The target is the DUF6950 domain-containing protein from Limimaricola cinnabarinus.

Target sequence: MAGRLQRGTHDCLTAACATSLALWGRDPLAGGPPRYRTFTAAQRIIRAAGGILAWSRQTFEGAGMRLTDTPGPGDLALIETSRAKGGATYALCIGTGEYAAKATDGLAIVQGEIIGAWAWE

Starting minibinder sequence: MKVIEFKFSKHNDAKTTIVIAVVIYARRLEEKGKLKKDDKEFIKELIKAVKKKGKKYFKEFKVDPKEVLEEVLEILKELKR

The two are predicted to dock like this:
Amino acid sequence: MAGRLQRGTHDCLTAACATSLALWGRDPLAGGPPRYRTFTAAQRIIRAAGGILAWSRQTFEGAGMRLTDTPGPGDLALIETSRAKGGATYALCIGTGEYAAKATDGLAIVQGEIIGAWAWE
Amino acid sequence: MKVIEFKFSKHNDAKTTIVIAVVIYARRLEEKGKLKKDDKEFIKELIKAVKKKGKKYFKEFKVDPKEVLEEVLEILKELKR
């Protein structure tokens, strides 16, 4: 398995948004850009938006979420990871500084720095 | 950066979604000081409530509530210490 963010980042995004949908009844991807079908198409869209944070802001805030500096349990987060090329993963906040992200065979709890976080109004 | 992985004995994405949702509800109740009873029985009730509340989102998920309970309790225990 390659250490690239190609599949991991995409899987984390869809899992986090599915969890948000299941939890709140609202899909963070509903008001964003057209649904992408491949990682390569997603990367072009992200680059055109000005990077992953810019794309996330356009997408999630366009769906009705608010950017927050202080995410709480249930809030959507983009987490910086210093080990991965591309540097970020999506997760759900489960407590102060604690985030749950999809892993291959379950989930991972990550303690780390947020790049951005979003809450439903 | 600390990462703790929880591997499910039988994985599917629906289980991951429900587990995270239940953990979130439990943590929100903790913040309000309302998670005071036997965590096991309360978490079982919370699993039922999450499934009922999200009926249209969970109905097609093949998710064993017993496995969800086990994973939620393990995660909540780890988050305490």
């Amino acid at each position: 398995m390659a250490g690239r963010l190609q599949r991991g980042t995409h899987d984390c995004l869809t899992a986090a948004c599915a969890t948000s949908l299941a939890l709140w009844g609202r899909d963070p991807l509903a008001g964003g850009p057209p649904r992408y079908r491949t990682f390569t198409a997603a990367q072009r869209i992200i680059r055109a938006a000005g990077g992953i944070l810019a794309w996330s802001r356009q997408t999630f805030e366009g769906a009705g979420m608010r950017l927050t500096d202080t995410p709480g349990p249930g809030d959507l987060a983009l987490i910086e990871t210093s080990r991965a090329k591309g540097g970020a993963t999506y997760a759900l906040c489960i407590g102060t500084g604690e985030y749950a992200a999809k892993a291959t065979d379950g989930l991972a709890i990550v303690q780390g720095e947020i790049i951005g976080a979003w809450a439903w109004e | 950066m600390k990462v703790i992985e929880f591997k499910f004995s039988k994985h599917n994405d629906a289980k991951t979604t429900i587990v995270i949702a239940v953990v979130i509800y439990a943590r929100r109740l903790e913040e309000k000081g309302k998670l005071k009873k036997d965590d096991k029985e309360f978490i079982k009730e919370l699993i039922k409530a999450v499934k009922k509340k999200g009926k249209k989102y969970f109905k097609e998920f093949k998710v064993d509530p017993k496995e969800v309970l086990e994973e939620v309790l393990e995660i909540l225990k780890e988050l305490k210490r």

All structures and binding outcomes here are computed predictions, and none has been measured experimentally.

The first candidate changes the binder's alanine 21 to leucine and isoleucine 75 to threonine. It is computed to be unfavorable, so the starting sequence remains the working design. In helix 1, Leu21 rests against target Thr19, Ala22 and Leu23, a surface the alanine hardly reaches. In helix 3, Thr75 only grazes target Leu107, where isoleucine makes firm contact, and binder Arg28 loses its hydrogen bond to the backbone of target Pro73. These losses may outweigh the added packing.

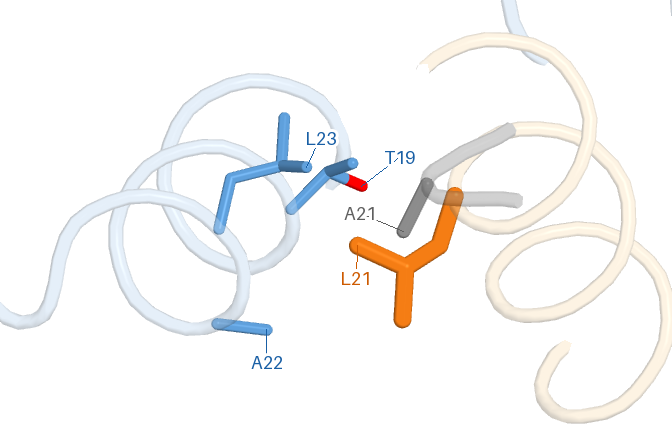
Binder alanine 21 to leucine, with the old side chain gray, the new one orange, and target Thr19, Ala22 and Leu23 blue. These views use one predicted model apiece and draw its polar contacts as dashes; the text follows the consensus of the predictions, so the two can differ.

Changing isoleucine 24 to proline and leucine 79 to asparagine is computed to be strongly unfavorable. The binder can no longer be placed reliably. In the working design, its Ile24 sits among target Leu23, Pro73, Gly74, Leu92 and Ile94, and its Leu79 also meets that Ile94. Proline lacks the backbone amide hydrogen a helix uses and probably distorts helix 1, while asparagine brings a polar group to a nonpolar surface.

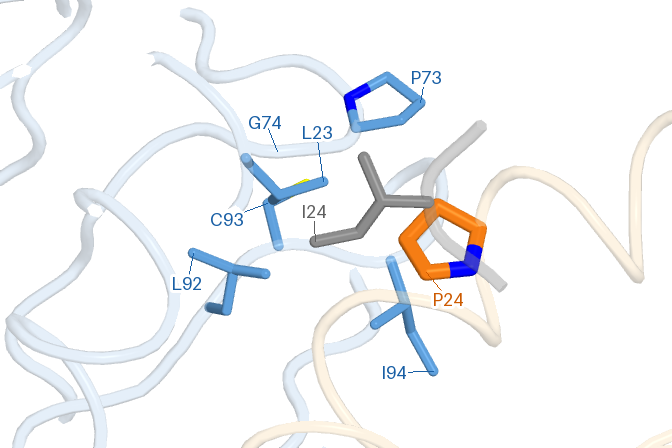
Binder isoleucine 24 to proline, among target Leu23, Pro73, Gly74, Leu92 and Ile94.

The next candidate, threonine 16 to serine with lysine 53 to glutamine, is computed to be about neutral and is not kept. Both original residues touch the target only lightly. Binder Ser16 hydrogen-bonds to the backbone of target Gly106, and binder Gln53 to that of target Ala22 and Leu23. These bonds may simply replace similar ones to water, leaving little net gain.

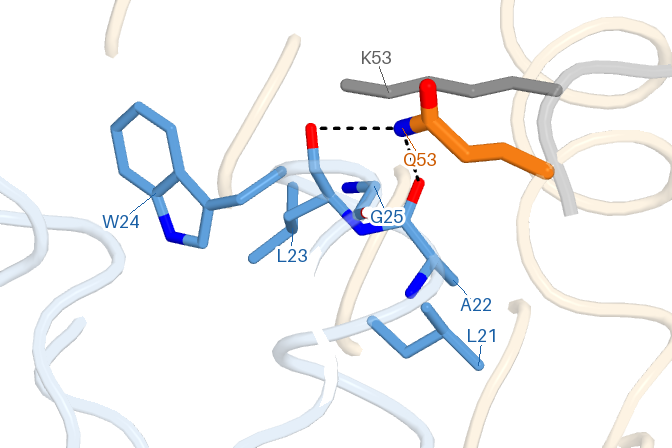
Binder lysine 53 to glutamine near target Ala22, Leu23 and Gly25, with the old binder overlaid on the new pose.

Valine 3 to tryptophan, paired with isoleucine 24 to leucine, is computed to be unfavorable. On the binder's strand, Trp3 spreads across target Thr81, Arg83, Ala108 and Val110, making much more contact than valine. Binder Leu24 keeps most of isoleucine's neighbors but loses target Pro73, as does binder Glu31. The patch may prefer isoleucine's shape, although a cost from the bulky tryptophan cannot be excluded.

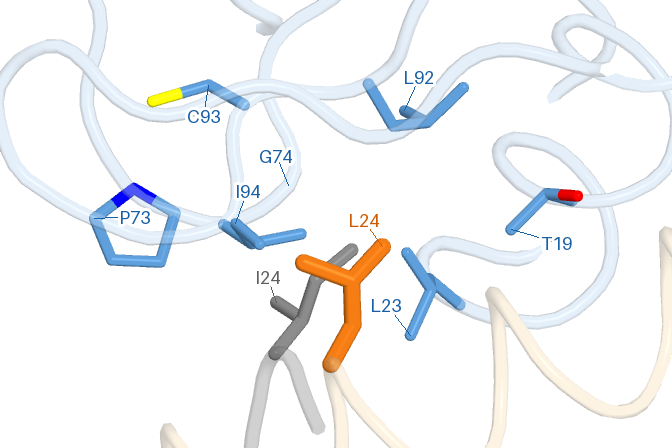
Binder isoleucine 24 to leucine, with target Leu23, Pro73, Gly74, Leu92 and Ile94.

A strongly unfavorable result is computed for lysine 7 to isoleucine with tyrosine 57 to serine. The working design sets Lys7, on its strand, against target Asp105, and Tyr57, in helix 2, against target Ala22. The candidate yields no dependable arrangement to compare with these. Removing a positive charge near the aspartate could matter, as could losing an aromatic ring that may also support the binder's fold.

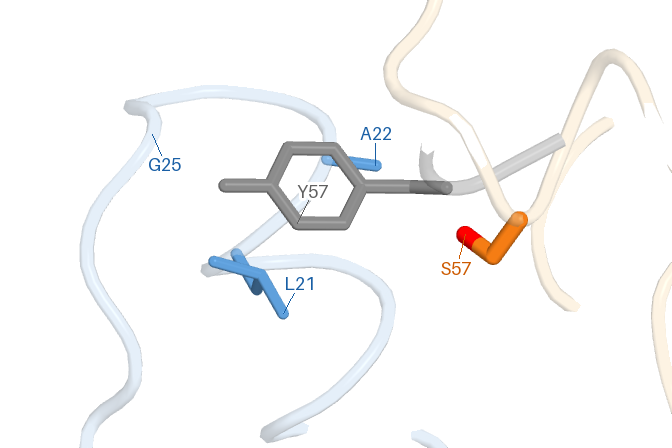
Binder tyrosine 57 to serine, beside target Leu21, Ala22 and Gly25.

Phenylalanine 6 to leucine with isoleucine 20 to lysine is computed to be highly unfavorable. Binder Phe6 normally covers target Leu107 and Ile109, while binder Ile20 nestles among target Thr19, Leu92, Ala100 and Leu107, so strand and helix converge on the same leucine. After the replacements, the binder's position is uncertain. Burying a lysine charge in this largely nonpolar site is probably costly, and the smaller residue at position 6 may add to the damage.

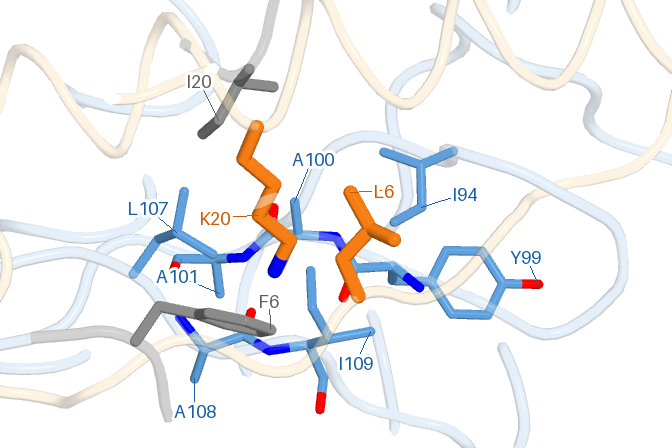
Binder phenylalanine 6 to leucine and isoleucine 20 to lysine, overlaid on the earlier pose near target Ala100, Leu107 and Ile109.

Combining phenylalanine 6 to leucine with lysine 7 to glutamate is computed to be strongly unfavorable. Binder Leu6 retains the backbone hydrogen bond to target Leu107 but loses the ring's packing against that residue and target Ile109. Binder Glu7 only brushes target Asp105, plausibly because like charges repel, and binder His11 loses contact with the same aspartate. Backbone pairing alone appears insufficient here.

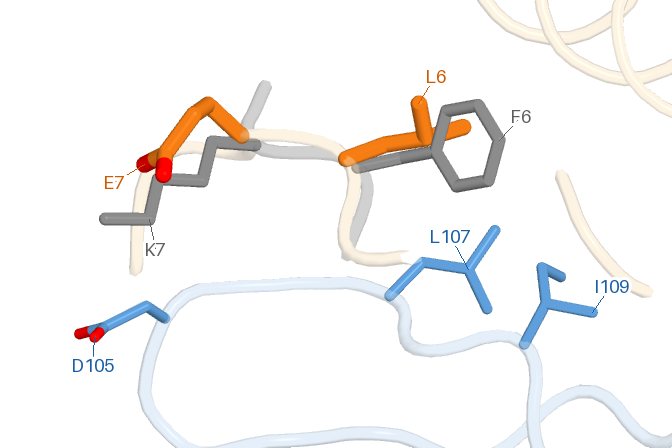
Binder phenylalanine 6 to leucine and lysine 7 to glutamate, with target Asp105, Leu107 and Ile109.

With arginine 28 to leucine and isoleucine 75 to leucine, the candidate is computed to be unfavorable. Binder Leu28 still lies against target Trp24 and Pro73, but its side chain cannot donate arginine's hydrogen bond to the proline's backbone. Binder Leu75 preserves the contact with target Leu107. The missing bond is therefore the more visible explanation, though the replacements are not tested separately.

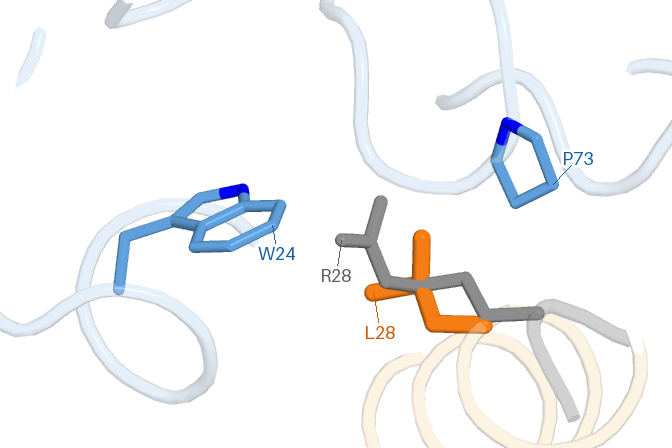
Binder arginine 28 to leucine, next to target Trp24 and Pro73.

Histidine 11 to glycine and arginine 28 to glutamate are together computed to be unfavorable. In the binder's loop, Gly11 gives up most of the contact with target Asp105, while binder Glu28 holds neither target Trp24 nor Pro73. The disturbance seems to spread along helix 1: binder Arg27 loses its hydrogen bond to the backbone of target Ile94, and binder Glu31 parts from target Pro73.

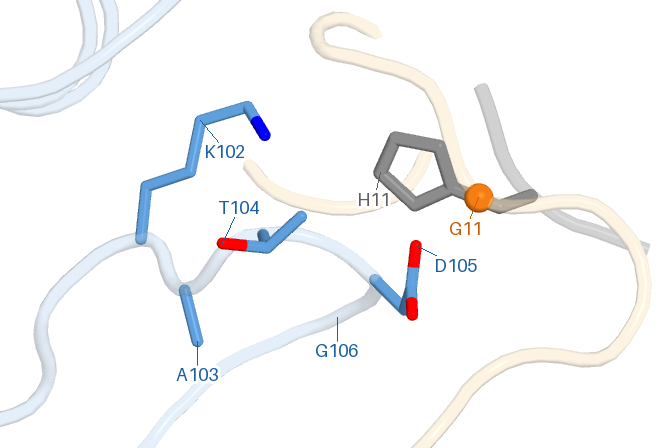
Binder histidine 11 to glycine, beside the target stretch from Lys102 to Gly106.

For lysine 7 to glutamate with isoleucine 20 to glutamate, the computed outcome is strongly unfavorable. No trustworthy complex emerges, so any explanation rests on the old contacts. One new carboxylate would lie near target Asp105, and the other would enter the hydrophobic site formed by target Leu92, Ala100 and Leu107. Candidates with either charge at binder position 20 fare badly, consistent with a need for a nonpolar side chain.

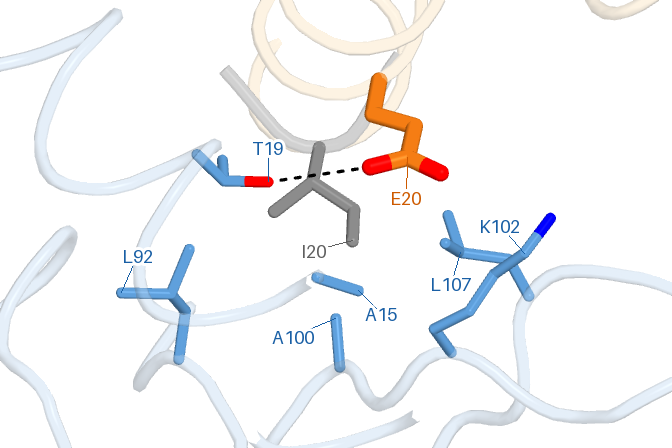
Binder isoleucine 20 to glutamate, among target Thr19, Leu92, Ala100 and Leu107.

Changing lysine 2 to arginine and phenylalanine 6 to glutamine is computed to be unfavorable. Neither new residue keeps a lasting contact, and the backbone hydrogen bonds from binder positions 2, 4, 6 and 8 to target Gln111, Ile109, Leu107 and Asp105 all disappear. Because the replacement at position 2 preserves the charge, losing the aromatic anchor seems the likelier reason the strand comes away.

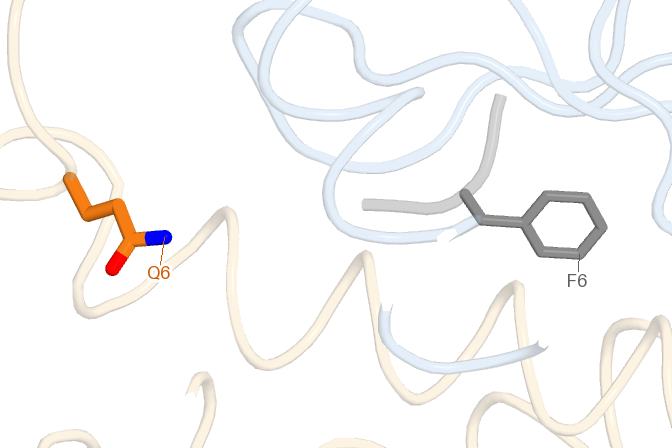
Binder phenylalanine 6 to glutamine, with the old binder overlaid on the new pose and no target residue near enough to draw.

Isoleucine 4 to threonine with phenylalanine 58 to leucine is computed to be favorable, and this candidate becomes the working design. Binder Thr4 makes the same backbone hydrogen bond to target Ile109 as isoleucine does. In a binder loop, Leu58 gives up phenylalanine's contact with target Ala22. These contacts do not explain the gain. Threonine suits strands and tolerates solvent better than isoleucine, which might help, but either replacement could be responsible.

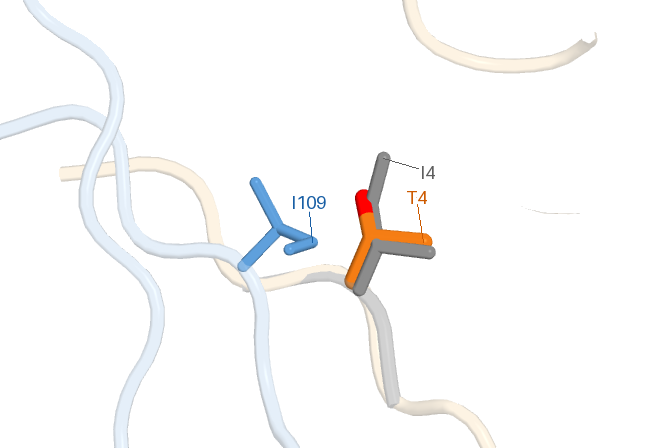
Binder isoleucine 4 to threonine, alongside target Ile109.

An unfavorable result is computed for phenylalanine 8 to valine with arginine 28 to asparagine. Binder Val8 keeps the backbone bond to target Asp105 and the contact with target Gly106, but no longer reaches target Leu107. Binder Asn28 is apparently too short to engage target Trp24 and Pro73, and binder Val19, Ile20 and Val23 also lose hydrophobic contacts. Gains elsewhere, including a salt bridge from binder Glu5 to target Arg83, do not seem to compensate.

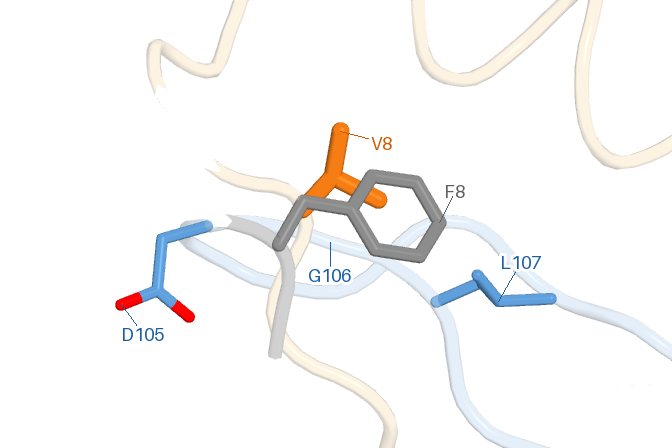
Binder phenylalanine 8 to valine, with target Asp105, Gly106 and Leu107.

The candidate carrying valine 3 to methionine and phenylalanine 6 to methionine is computed to be highly unfavorable. Binder Met6 pairs its backbone with target Ile109 instead of Leu107, and binder Met3 skims target Gln111. Binder Phe8 loses its backbone bond to target Asp105, while binder Met1 leaves target Thr81 and Val110. The strand appears to slip out of register, perhaps because flexible methionine locates it less precisely than a rigid ring.

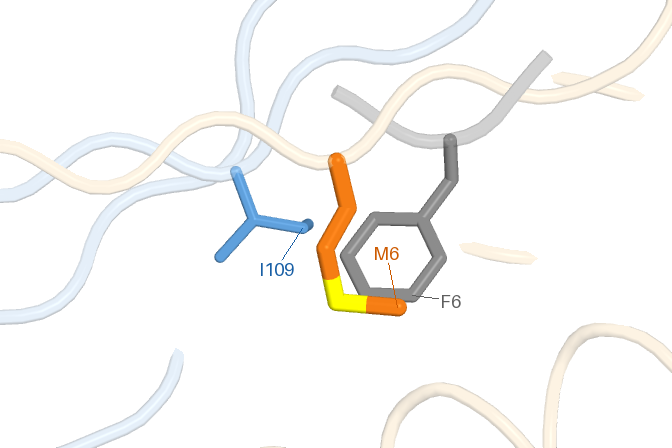
Binder phenylalanine 6 to methionine near target Ile109, with the old binder overlaid on the new pose.

Threonine 17 to isoleucine and tyrosine 25 to arginine are together computed to be favorable, and both enter the working design. In helix 1, Ile17 adds target Ala18 to threonine's contact with target Thr19. Binder Arg25 leans on target Leu23, which the tyrosine no longer steadily touches in the preceding working design. Binder Val3 and Asp13 also gain packing against target Arg83 and Lys102, respectively. A closer fit against the target's helix may account for the improvement.

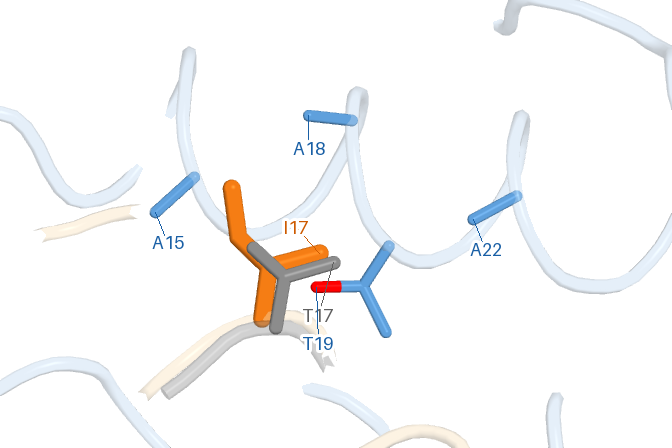
Binder threonine 17 to isoleucine, facing target Ala15, Ala18, Thr19 and Ala22.

Changing histidine 11 to asparagine and isoleucine 17 to threonine is computed to be roughly neutral, so the working design stays as it is. Binder Asn11 still meets target Asp105, and the restored Thr17 touches target Ala18 and Thr19, although binder Asp13 and Thr16 lose some contacts around target Lys102. Isoleucine thus seems dispensable at position 17. That hints at a role for binder Arg25 in the previous gain, but the accompanying replacement at position 11 prevents a clean conclusion.

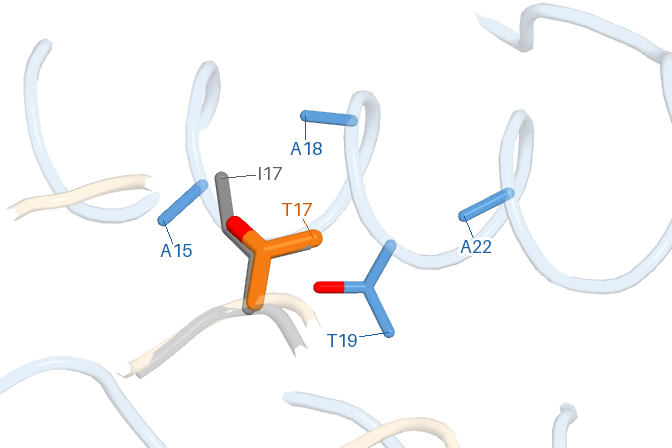
Binder isoleucine 17 to threonine, facing target Ala15, Ala18, Thr19 and Ala22.

For lysine 2 to isoleucine with arginine 27 to histidine, the computed effect is unfavorable. Binder Ile2 loses both the backbone bond and the packing with target Gln111. Binder His27 still touches target Ile94, but lacks arginine's hydrogen bond to that backbone, its contact with target Pro73 and its salt bridge to target Glu98. Histidine is shorter and mostly uncharged, so it is probably unable to fill all those roles.

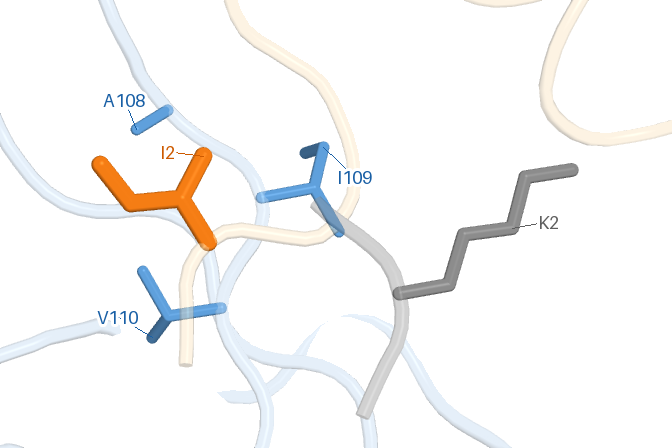
Binder lysine 2 to isoleucine near target Ala108, Ile109 and Val110, with the old binder overlaid on the new pose.

Threonine 4 to aspartate with lysine 7 to tyrosine is computed to be unfavorable. Binder Asp4 loses the backbone bond to target Ile109, and binder Lys2 detaches from target Gln111. Binder Tyr7 settles against target Ile109, whereas lysine lies near target Asp105, which suggests a displaced strand. Aspartate's poor fit to strand geometry may contribute, and new contacts elsewhere with target Leu107 and Ile109 do not rescue the candidate.

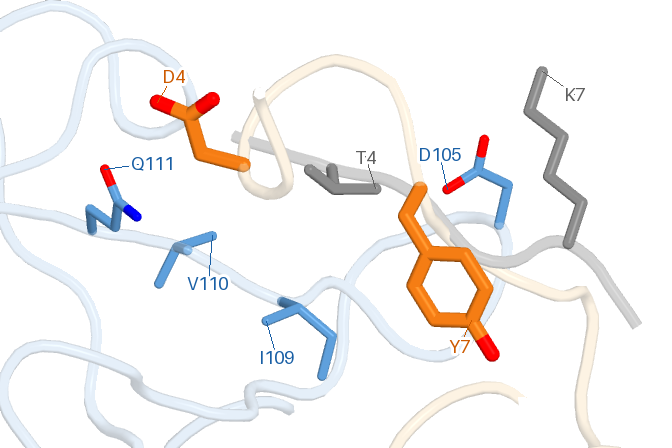
Binder threonine 4 to aspartate and lysine 7 to tyrosine, with target Asp105, Ile109, Val110 and Gln111.

The best design overall carries isoleucine 4 to threonine, threonine 17 to isoleucine, tyrosine 25 to arginine and phenylalanine 58 to leucine. It is computed to be favorable relative to the start, and its interface is predicted with confidence.

Final sequence: MKVTEFKFSKHNDAKTIIVIAVVIRARRLEEKGKLKKDDKEFIKELIKAVKKKGKKYLKEFKVDPKEVLEEVLEILKELKR

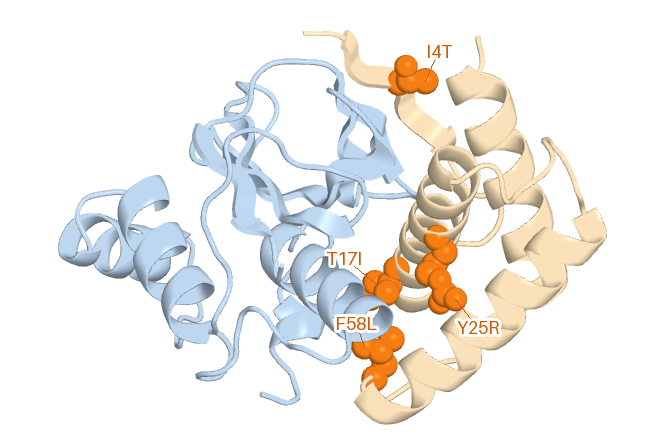
The whole final complex, with the target pale blue, the binder pale orange and the side chains that differ from the start as orange spheres.

The predictions favor a binder that pairs a strand with the target and lays a helix across the neighboring hydrophobic surface. Because replacements come in pairs, the preferences at single positions are inferences. Binder positions 2, 4, 6 and 8 should keep their backbone bonds to target Gln111, Ile109, Leu107 and Asp105. Phenylalanines at 6 and 8 cover target Leu107, and a strand-forming residue such as threonine suits position 4.

In helix 1, the predictions favor isoleucines at 20 and 24, filling the surface around target Leu23, Leu92, Ile94 and Leu107. Arginines at 27 and 28 reach the backbone of target Ile94 and Pro73, with the former also pairing with target Glu98. Position 17 accepts isoleucine or threonine, and arginine fits at 25. Candidates fare worse when they put a charge at 20 or proline at 24, shorten the arginines at 27 or 28, place glutamate at 7 near target Asp105, or remove the ring at 6 or 8. Added contacts elsewhere are not predicted to make up for losing these anchors or the strand's register.